# An antibody Fv against an Oscillospiraceae histidine kinase

Our target is a histidine kinase from Oscillospiraceae, possibly just one domain of it.

Target sequence: MDTAIKDGDFQTNGSGLPVRISGAQELLQRVMFRLTVKKGSFFYDQQLGSRLYTLKGSYGNREALSETAMQMVREALKPMAEVTPLGVRAGMTGPDQLSLTVSLLADRKQMELEVLI

Starting Fv, each chain numbered sequentially: VH: EVQLQESGPSLVKPSQTLSLTCSVTGDSIILSSNSWIRKFPGNKLEYMGYIKSLGSTSYHPSLKSRISITRDTSKNQYYLQLNSVTTEDTATYYCARLTEEYWGQGTSVTVSS VL: DIVLTQSPATLSVTPGDSVSLSCRASQSVLNELHWYQQKSHESPRLLIKYATTSSSGIPSRFSGSGSGTDFTLSINSVETEDFGMYFCQQSLFRPYTFGGGTKLEIK

Every structure and binding effect here is a computer prediction, and none has been measured.

## The heavy-chain loops and light Arg94

We begin with heavy Leu31Asp plus light Arg94Glu, and predicted affinity falls sharply. In the starting design, our baseline, heavy Leu31 in CDR-H1 rests against target Met111 and makes a backbone hydrogen bond with Glu112. Light Arg94 in CDR-L3 touches target Thr93, hydrogen-bonds to Ser99 and the Met92 backbone, and forms a salt bridge with Glu114. The mutant cannot be placed reliably on the target. Both new acids would lie near target glutamates, so repulsion is plausible, though we cannot divide the blame.

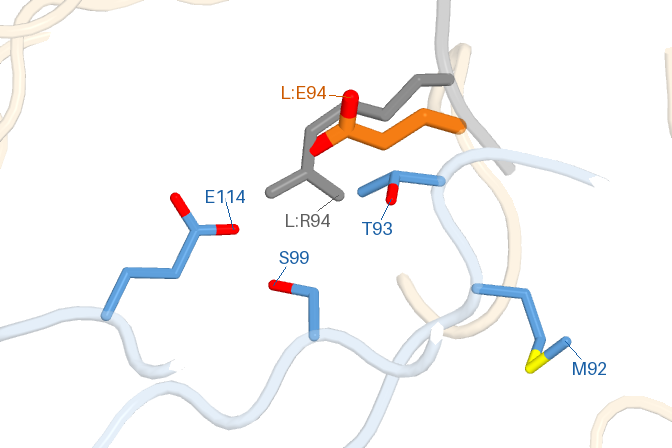
Light Arg94Glu near target Met92, Thr93, Ser99 and Glu114, with the old side chain gray, the new one orange and the target blue. In every panel, a dashed line is a polar contact in that particular model; only those that persist from model to model count as bonds in the text.

Heavy Ser53Asn, in CDR-H2, gives a much poorer predicted binder. Serine hydrogen-bonds to the backbone of target Glu112, while with asparagine no dependable complex emerges. Asparagine can make hydrogen bonds too, so perhaps the difficulty is its extra size.

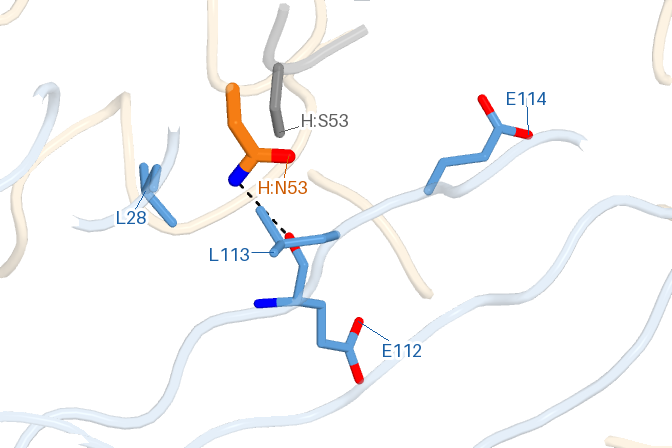
Heavy Ser53Asn with target Leu28, Glu112, Leu113 and Glu114.

With heavy Ile30Thr, predicted affinity is essentially unchanged. Isoleucine lies against Ala24 and Gln25 on a target helix. Threonine gives up Ala24 but keeps Gln25 and adds a backbone hydrogen bond to it, as does heavy Ser53. The exchange seems to be an even one, and we keep isoleucine.

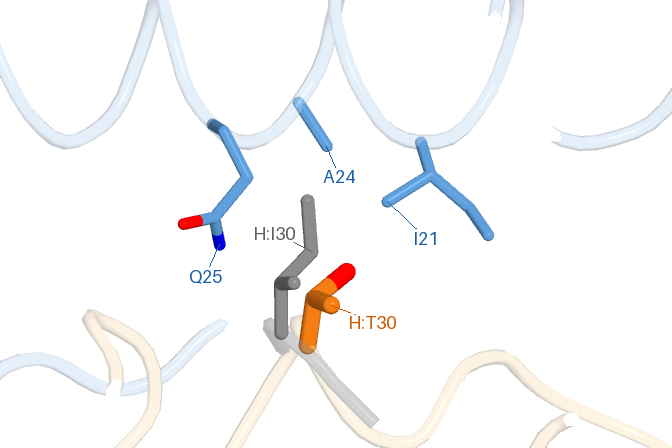
Heavy Ile30Thr beside target Ile21, Ala24 and Gln25.

Now take heavy Leu54Gly: predicted affinity decreases steeply. This leucine nestles among target Leu28, Gln29 and Met32 on the helix and Leu113 on a strand. Glycine has no side chain to cover that largely hydrophobic patch, and it may loosen the loop as well. The model no longer settles on a binding position.

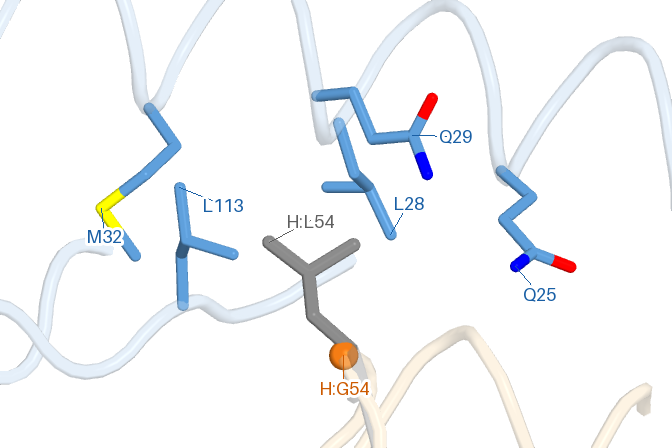
Heavy Leu54Gly, laid onto the earlier design's pose, with target Gln25, Leu28, Gln29, Met32 and Leu113.

Heavy Leu31Asp by itself is far inferior by the score. Again we get no trustworthy complex, probably because a charge replaces the hydrophobic partner of target Met111, close to acidic Glu112. So this mutation suffices for a drop like that of our first mutant, and the effect of light Arg94Glu alone stays unknown.

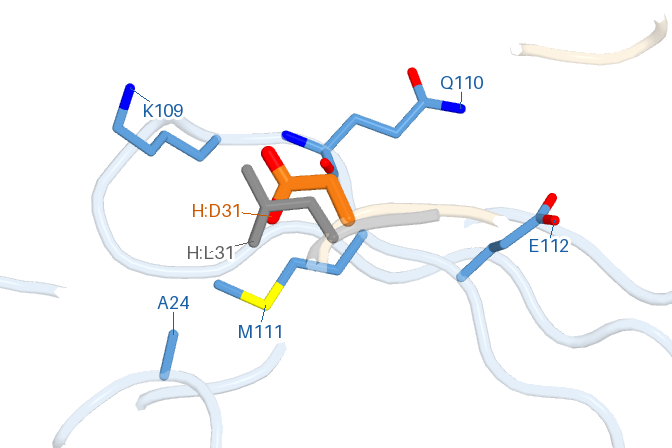
Heavy Leu31Asp, superimposed on the earlier design's pose, with target Ala24, Lys109, Gln110, Met111 and Glu112.

When heavy Tyr50Pro is combined with light Arg94Phe, predicted affinity falls a long way. Both original residues hold target Glu114, the tyrosine by a hydrogen bond and the arginine by a salt bridge. Neither replacement can do that, and proline might also distort the base of CDR-H2. The mutant's placement is uncertain, and either mutation could be responsible.

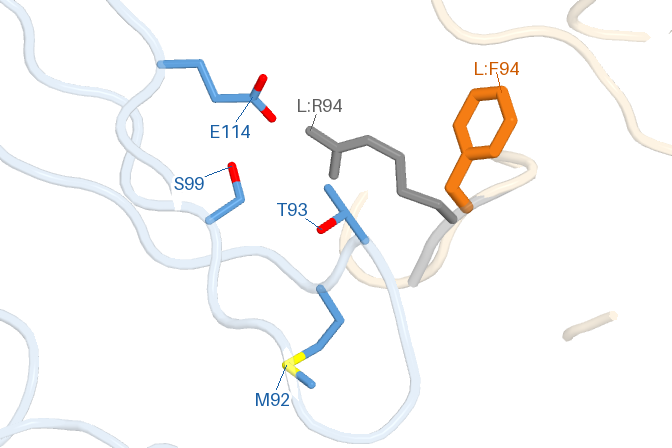
Light Arg94Phe with target Met92, Thr93, Ser99 and Glu114.

Heavy Ile30Leu makes a poorer predicted binder. Like threonine, leucine loses target Ala24 and gains a backbone hydrogen bond to Gln25, but this time the pose shifts. Heavy Leu31, Ser32 and Ser53 gain contacts with target Lys109, Glu112 and Gln25 respectively, while heavy Tyr50 stops leaning on Glu114. Isoleucine and threonine both branch at the beta carbon, so shape may matter more here than hydrophobicity.

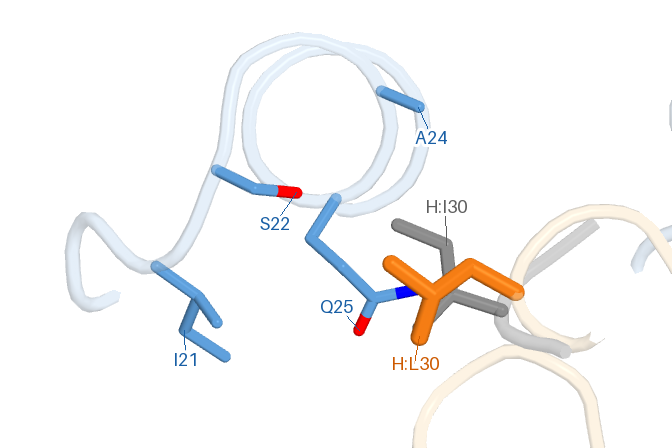
Heavy Ile30Leu next to target Ile21, Ser22, Ala24 and Gln25.

## Around target Glu112, Glu114 and Arg89

With heavy Ser32Thr, predicted affinity rises. The CDR-H1 serine only grazes target Glu112, whereas threonine hydrogen-bonds to it. Both carry a hydroxyl, so the added methyl group may help hold it in a useful orientation. This mutant becomes our baseline.

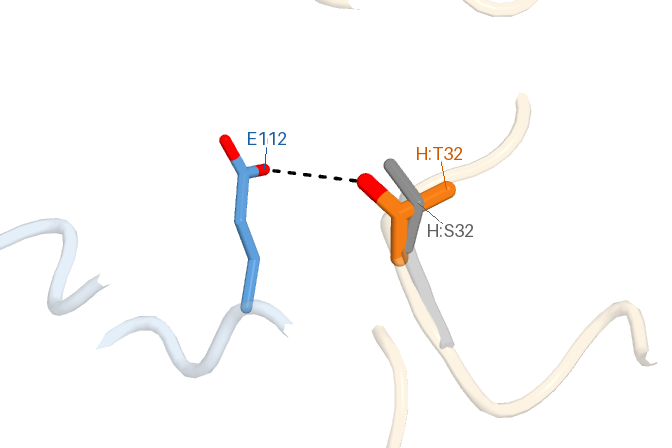
Heavy Ser32Thr and target Glu112.

Light Ser91Asp, in CDR-L3, is a far poorer predicted binder. Serine makes only glancing contact with target Arg89, and aspartate forms a salt bridge with it, so the contacts do not explain the loss. Possibly the charge is costly to bury, or sits badly near light Glu32, which already pairs with that arginine. We stay with serine.

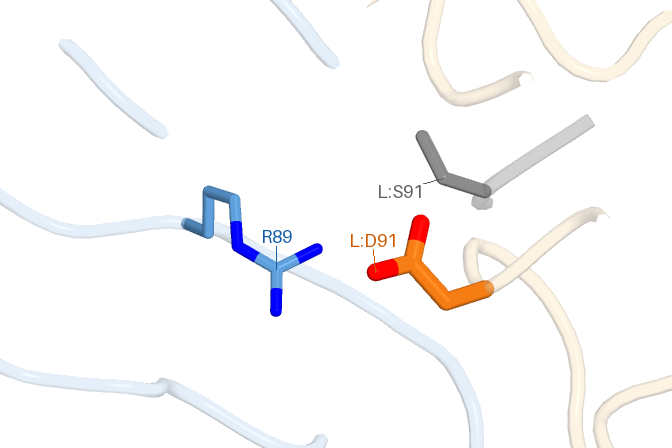
Light Ser91Asp and target Arg89.

Next come heavy Lys52Ser and Ser53Tyr together, and predicted affinity decreases greatly. In the baseline, the lysine lies along target Glu114 and the serine bonds to the Glu112 backbone. The mutant yields no credible binding position. Removing a positive charge beside a glutamate could hurt, and so could a large ring in serine's place.

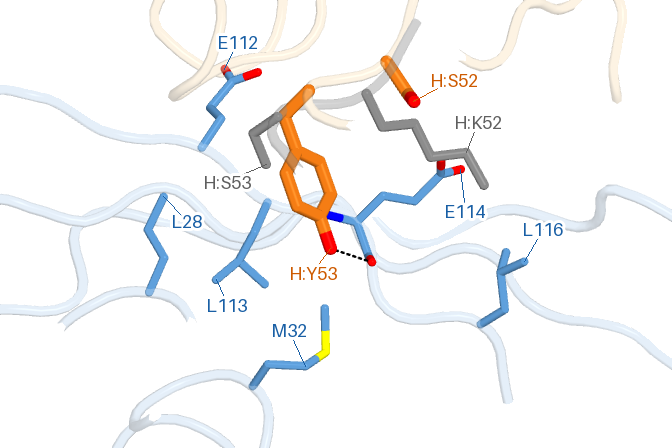
Heavy Ser53Tyr and Lys52Ser with target Leu28, Met32, Glu112, Leu113, Glu114 and Leu116.

Heavy Leu31Tyr with heavy Lys52Arg is superior by the score. Tyrosine preserves leucine's contact with target Met111 and its backbone bond to Glu112, and also reaches Lys109. Arginine forms a salt bridge with target Glu114, which the lysine merely touches in the current baseline. Farther off, light Asn31 gains a hydrogen bond and light Glu32 a salt bridge, both to target Arg62. Broader packing and better charge pairing are each plausible causes. We cannot separate them, and both mutations enter the baseline.

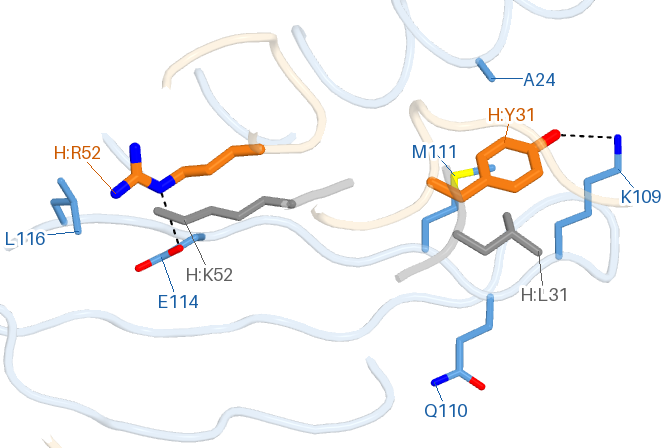
Heavy Leu31Tyr and Lys52Arg with target Ala24, Lys109, Gln110, Met111, Glu114 and Leu116.

## The light-chain loops and CDR-H2

Light Leu92Phe increases predicted affinity. Leucine's contribution is a backbone hydrogen bond to target Met92. Phenylalanine keeps it and lays its ring against target Arg62, Ala90, Gly91 and Met92, where the small alanine and glycine presumably leave room for a flat side chain. The recent links from light Asn31 and Glu32 to target Arg62 disappear, but the packing apparently outweighs them. We carry Phe92 forward in the baseline.

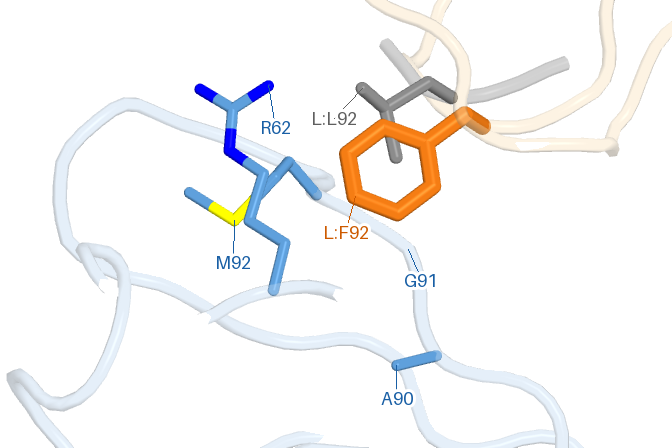
Light Leu92Phe with target Arg62, Ala90, Gly91 and Met92.

Back in CDR-H2, heavy Ser53Glu is inferior by the score. In place of serine's bond to the target Glu112 backbone, glutamate bonds to the Glu114 backbone and presses against Glu112 and Leu113. That brings its negative charge close to the one on Glu112, a likely penalty on top of its greater size. A salt bridge from heavy Asp27 to target Lys109, present at the start but absent from the baseline, returns without making up the difference.

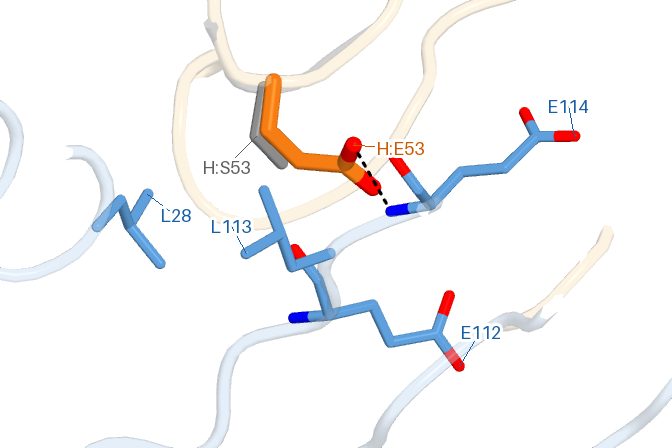
Heavy Ser53Glu among target Leu28, Glu112, Leu113 and Glu114.

Light Ser28Asp and Glu32Tyr, both in CDR-L1, leave predicted affinity about level. Position 28 loses its backbone hydrogen bond to target Arg62 and now only brushes it. At position 32, the salt bridge to target Arg89 gives way to a ring that contacts Arg89 and Ala90 and hydrogen-bonds to Ser66 and the Ala90 backbone. Gains and losses may cancel, and the baseline stands.

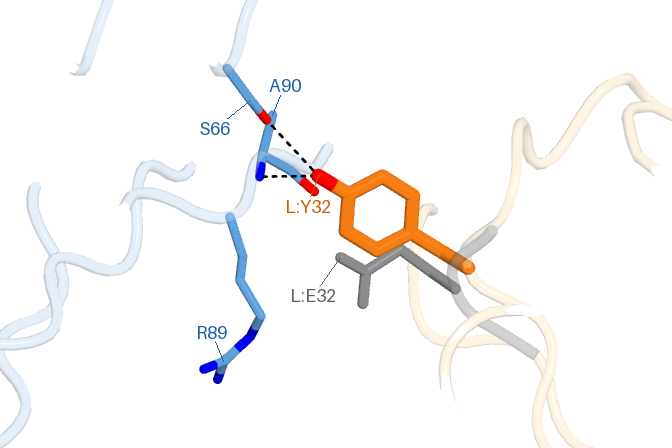
Light Glu32Tyr with target Ser66, Arg89 and Ala90.

For heavy Ser53Leu with light Phe93Tyr, predicted affinity falls heavily. The tyrosine retains phenylalanine's contact with target Met92 and adds a hydrogen bond to Arg62. The leucine touches target Leu28, Glu112 and Leu113 but lacks serine's hydrogen bond. Around it, heavy Tyr31 and Thr32 lose their bonds to target Glu112 and heavy Leu54 loses Leu113, although heavy Asp27 regains Lys109. Crowding at position 53 would fit the other mutants there, but this pair does not isolate it.

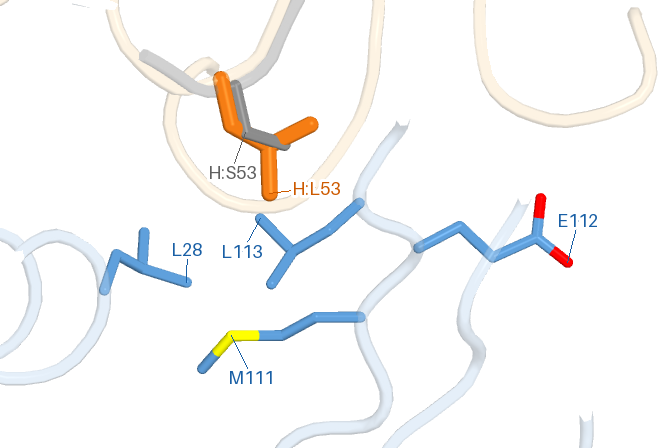
Heavy Ser53Leu with target Leu28, Met111, Glu112 and Leu113.

With heavy Arg52Tyr, we get a poorer predicted binder. Tyrosine spreads over target Glu112, Leu113 and Glu114 and hydrogen-bonds to Glu112, and heavy Asp27 again pairs with target Lys109. Arginine's salt bridge to Glu114 is gone, however. Between these glutamates, a positive charge seems worth more than added surface, so arginine stays.

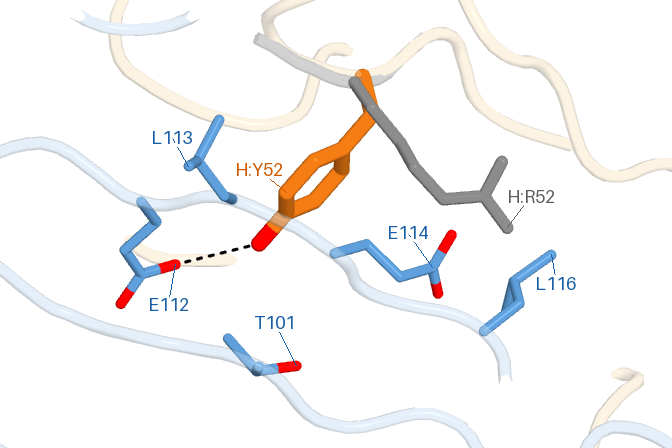
Heavy Arg52Tyr with target Thr101, Glu112, Leu113, Glu114 and Leu116.

Light Ser28Asn plus light Tyr50Asp is neither superior nor inferior by the score. Asparagine maintains the backbone hydrogen bond to target Arg62. In CDR-L2, tyrosine rests on target Arg89 and hydrogen-bonds to it, whereas aspartate finds no lasting partner despite its opposite charge. That suggests the tyrosine contact is dispensable, unless the asparagine compensates. Neither mutation is retained.

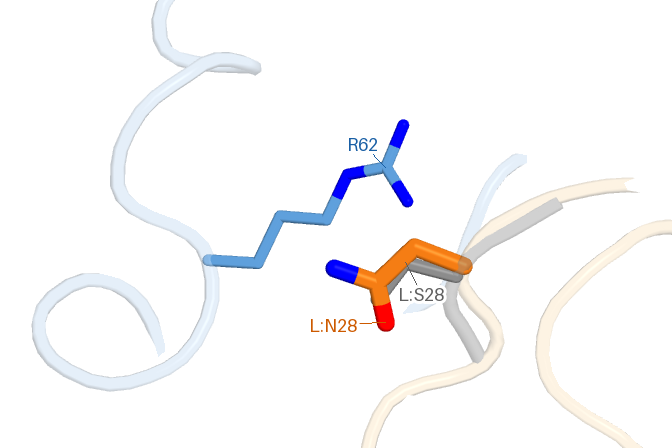
Light Ser28Asn and target Arg62.

## The interface as a whole

Our best design carries heavy Leu31Tyr, Ser32Thr and Lys52Arg, along with light Leu92Phe. It is a far better predicted binder than the start, and its interface is modelled with confidence.

Final Fv: VH: EVQLQESGPSLVKPSQTLSLTCSVTGDSIIYTSNSWIRKFPGNKLEYMGYIRSLGSTSYHPSLKSRISITRDTSKNQYYLQLNSVTTEDTATYYCARLTEEYWGQGTSVTVSS VL: DIVLTQSPATLSVTPGDSVSLSCRASQSVLNELHWYQQKSHESPRLLIKYATTSSSGIPSRFSGSGSGTDFTLSINSVETEDFGMYFCQQSFFRPYTFGGGTKLEIK

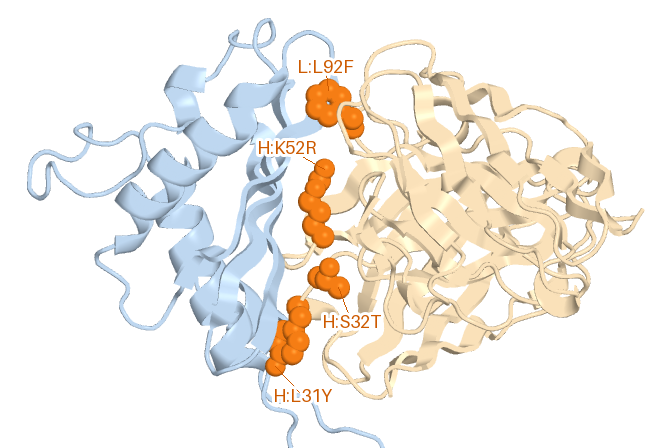
The whole final complex, with the target pale blue, the binder pale orange and the side chains that differ from the start as orange spheres.

So what does this target want? The predictions favor hydrogen-bond donors and positive charge along its acidic strand. Target Glu112 is held by heavy Thr32, a small serine at heavy 53 and the backbone of heavy 31. Target Glu114 is met by heavy Tyr50, heavy Arg52 and light Arg94, although Tyr50 and Arg94 were only changed alongside other residues.

They also favor well-fitted packing around that polar core: leucine at heavy 54 against target Leu28, Met32 and Leu113, a large uncharged residue at heavy 31 over Met111, and phenylalanine at light 92 across Arg62 and Ala90 to Met92. Heavy 30 accepts either isoleucine or threonine, and light 28, 32 and 50 appear tolerant in the pairs tried.

The predictions argue against acids at heavy 31, heavy 53 and light 91, against glycine at heavy 54, leucine at heavy 30 and tyrosine at heavy 52. Every mutant with a larger residue at heavy 53 also fares worse. And an extra contact, even a salt bridge, need not raise predicted affinity, so judge each one together with what happens around it.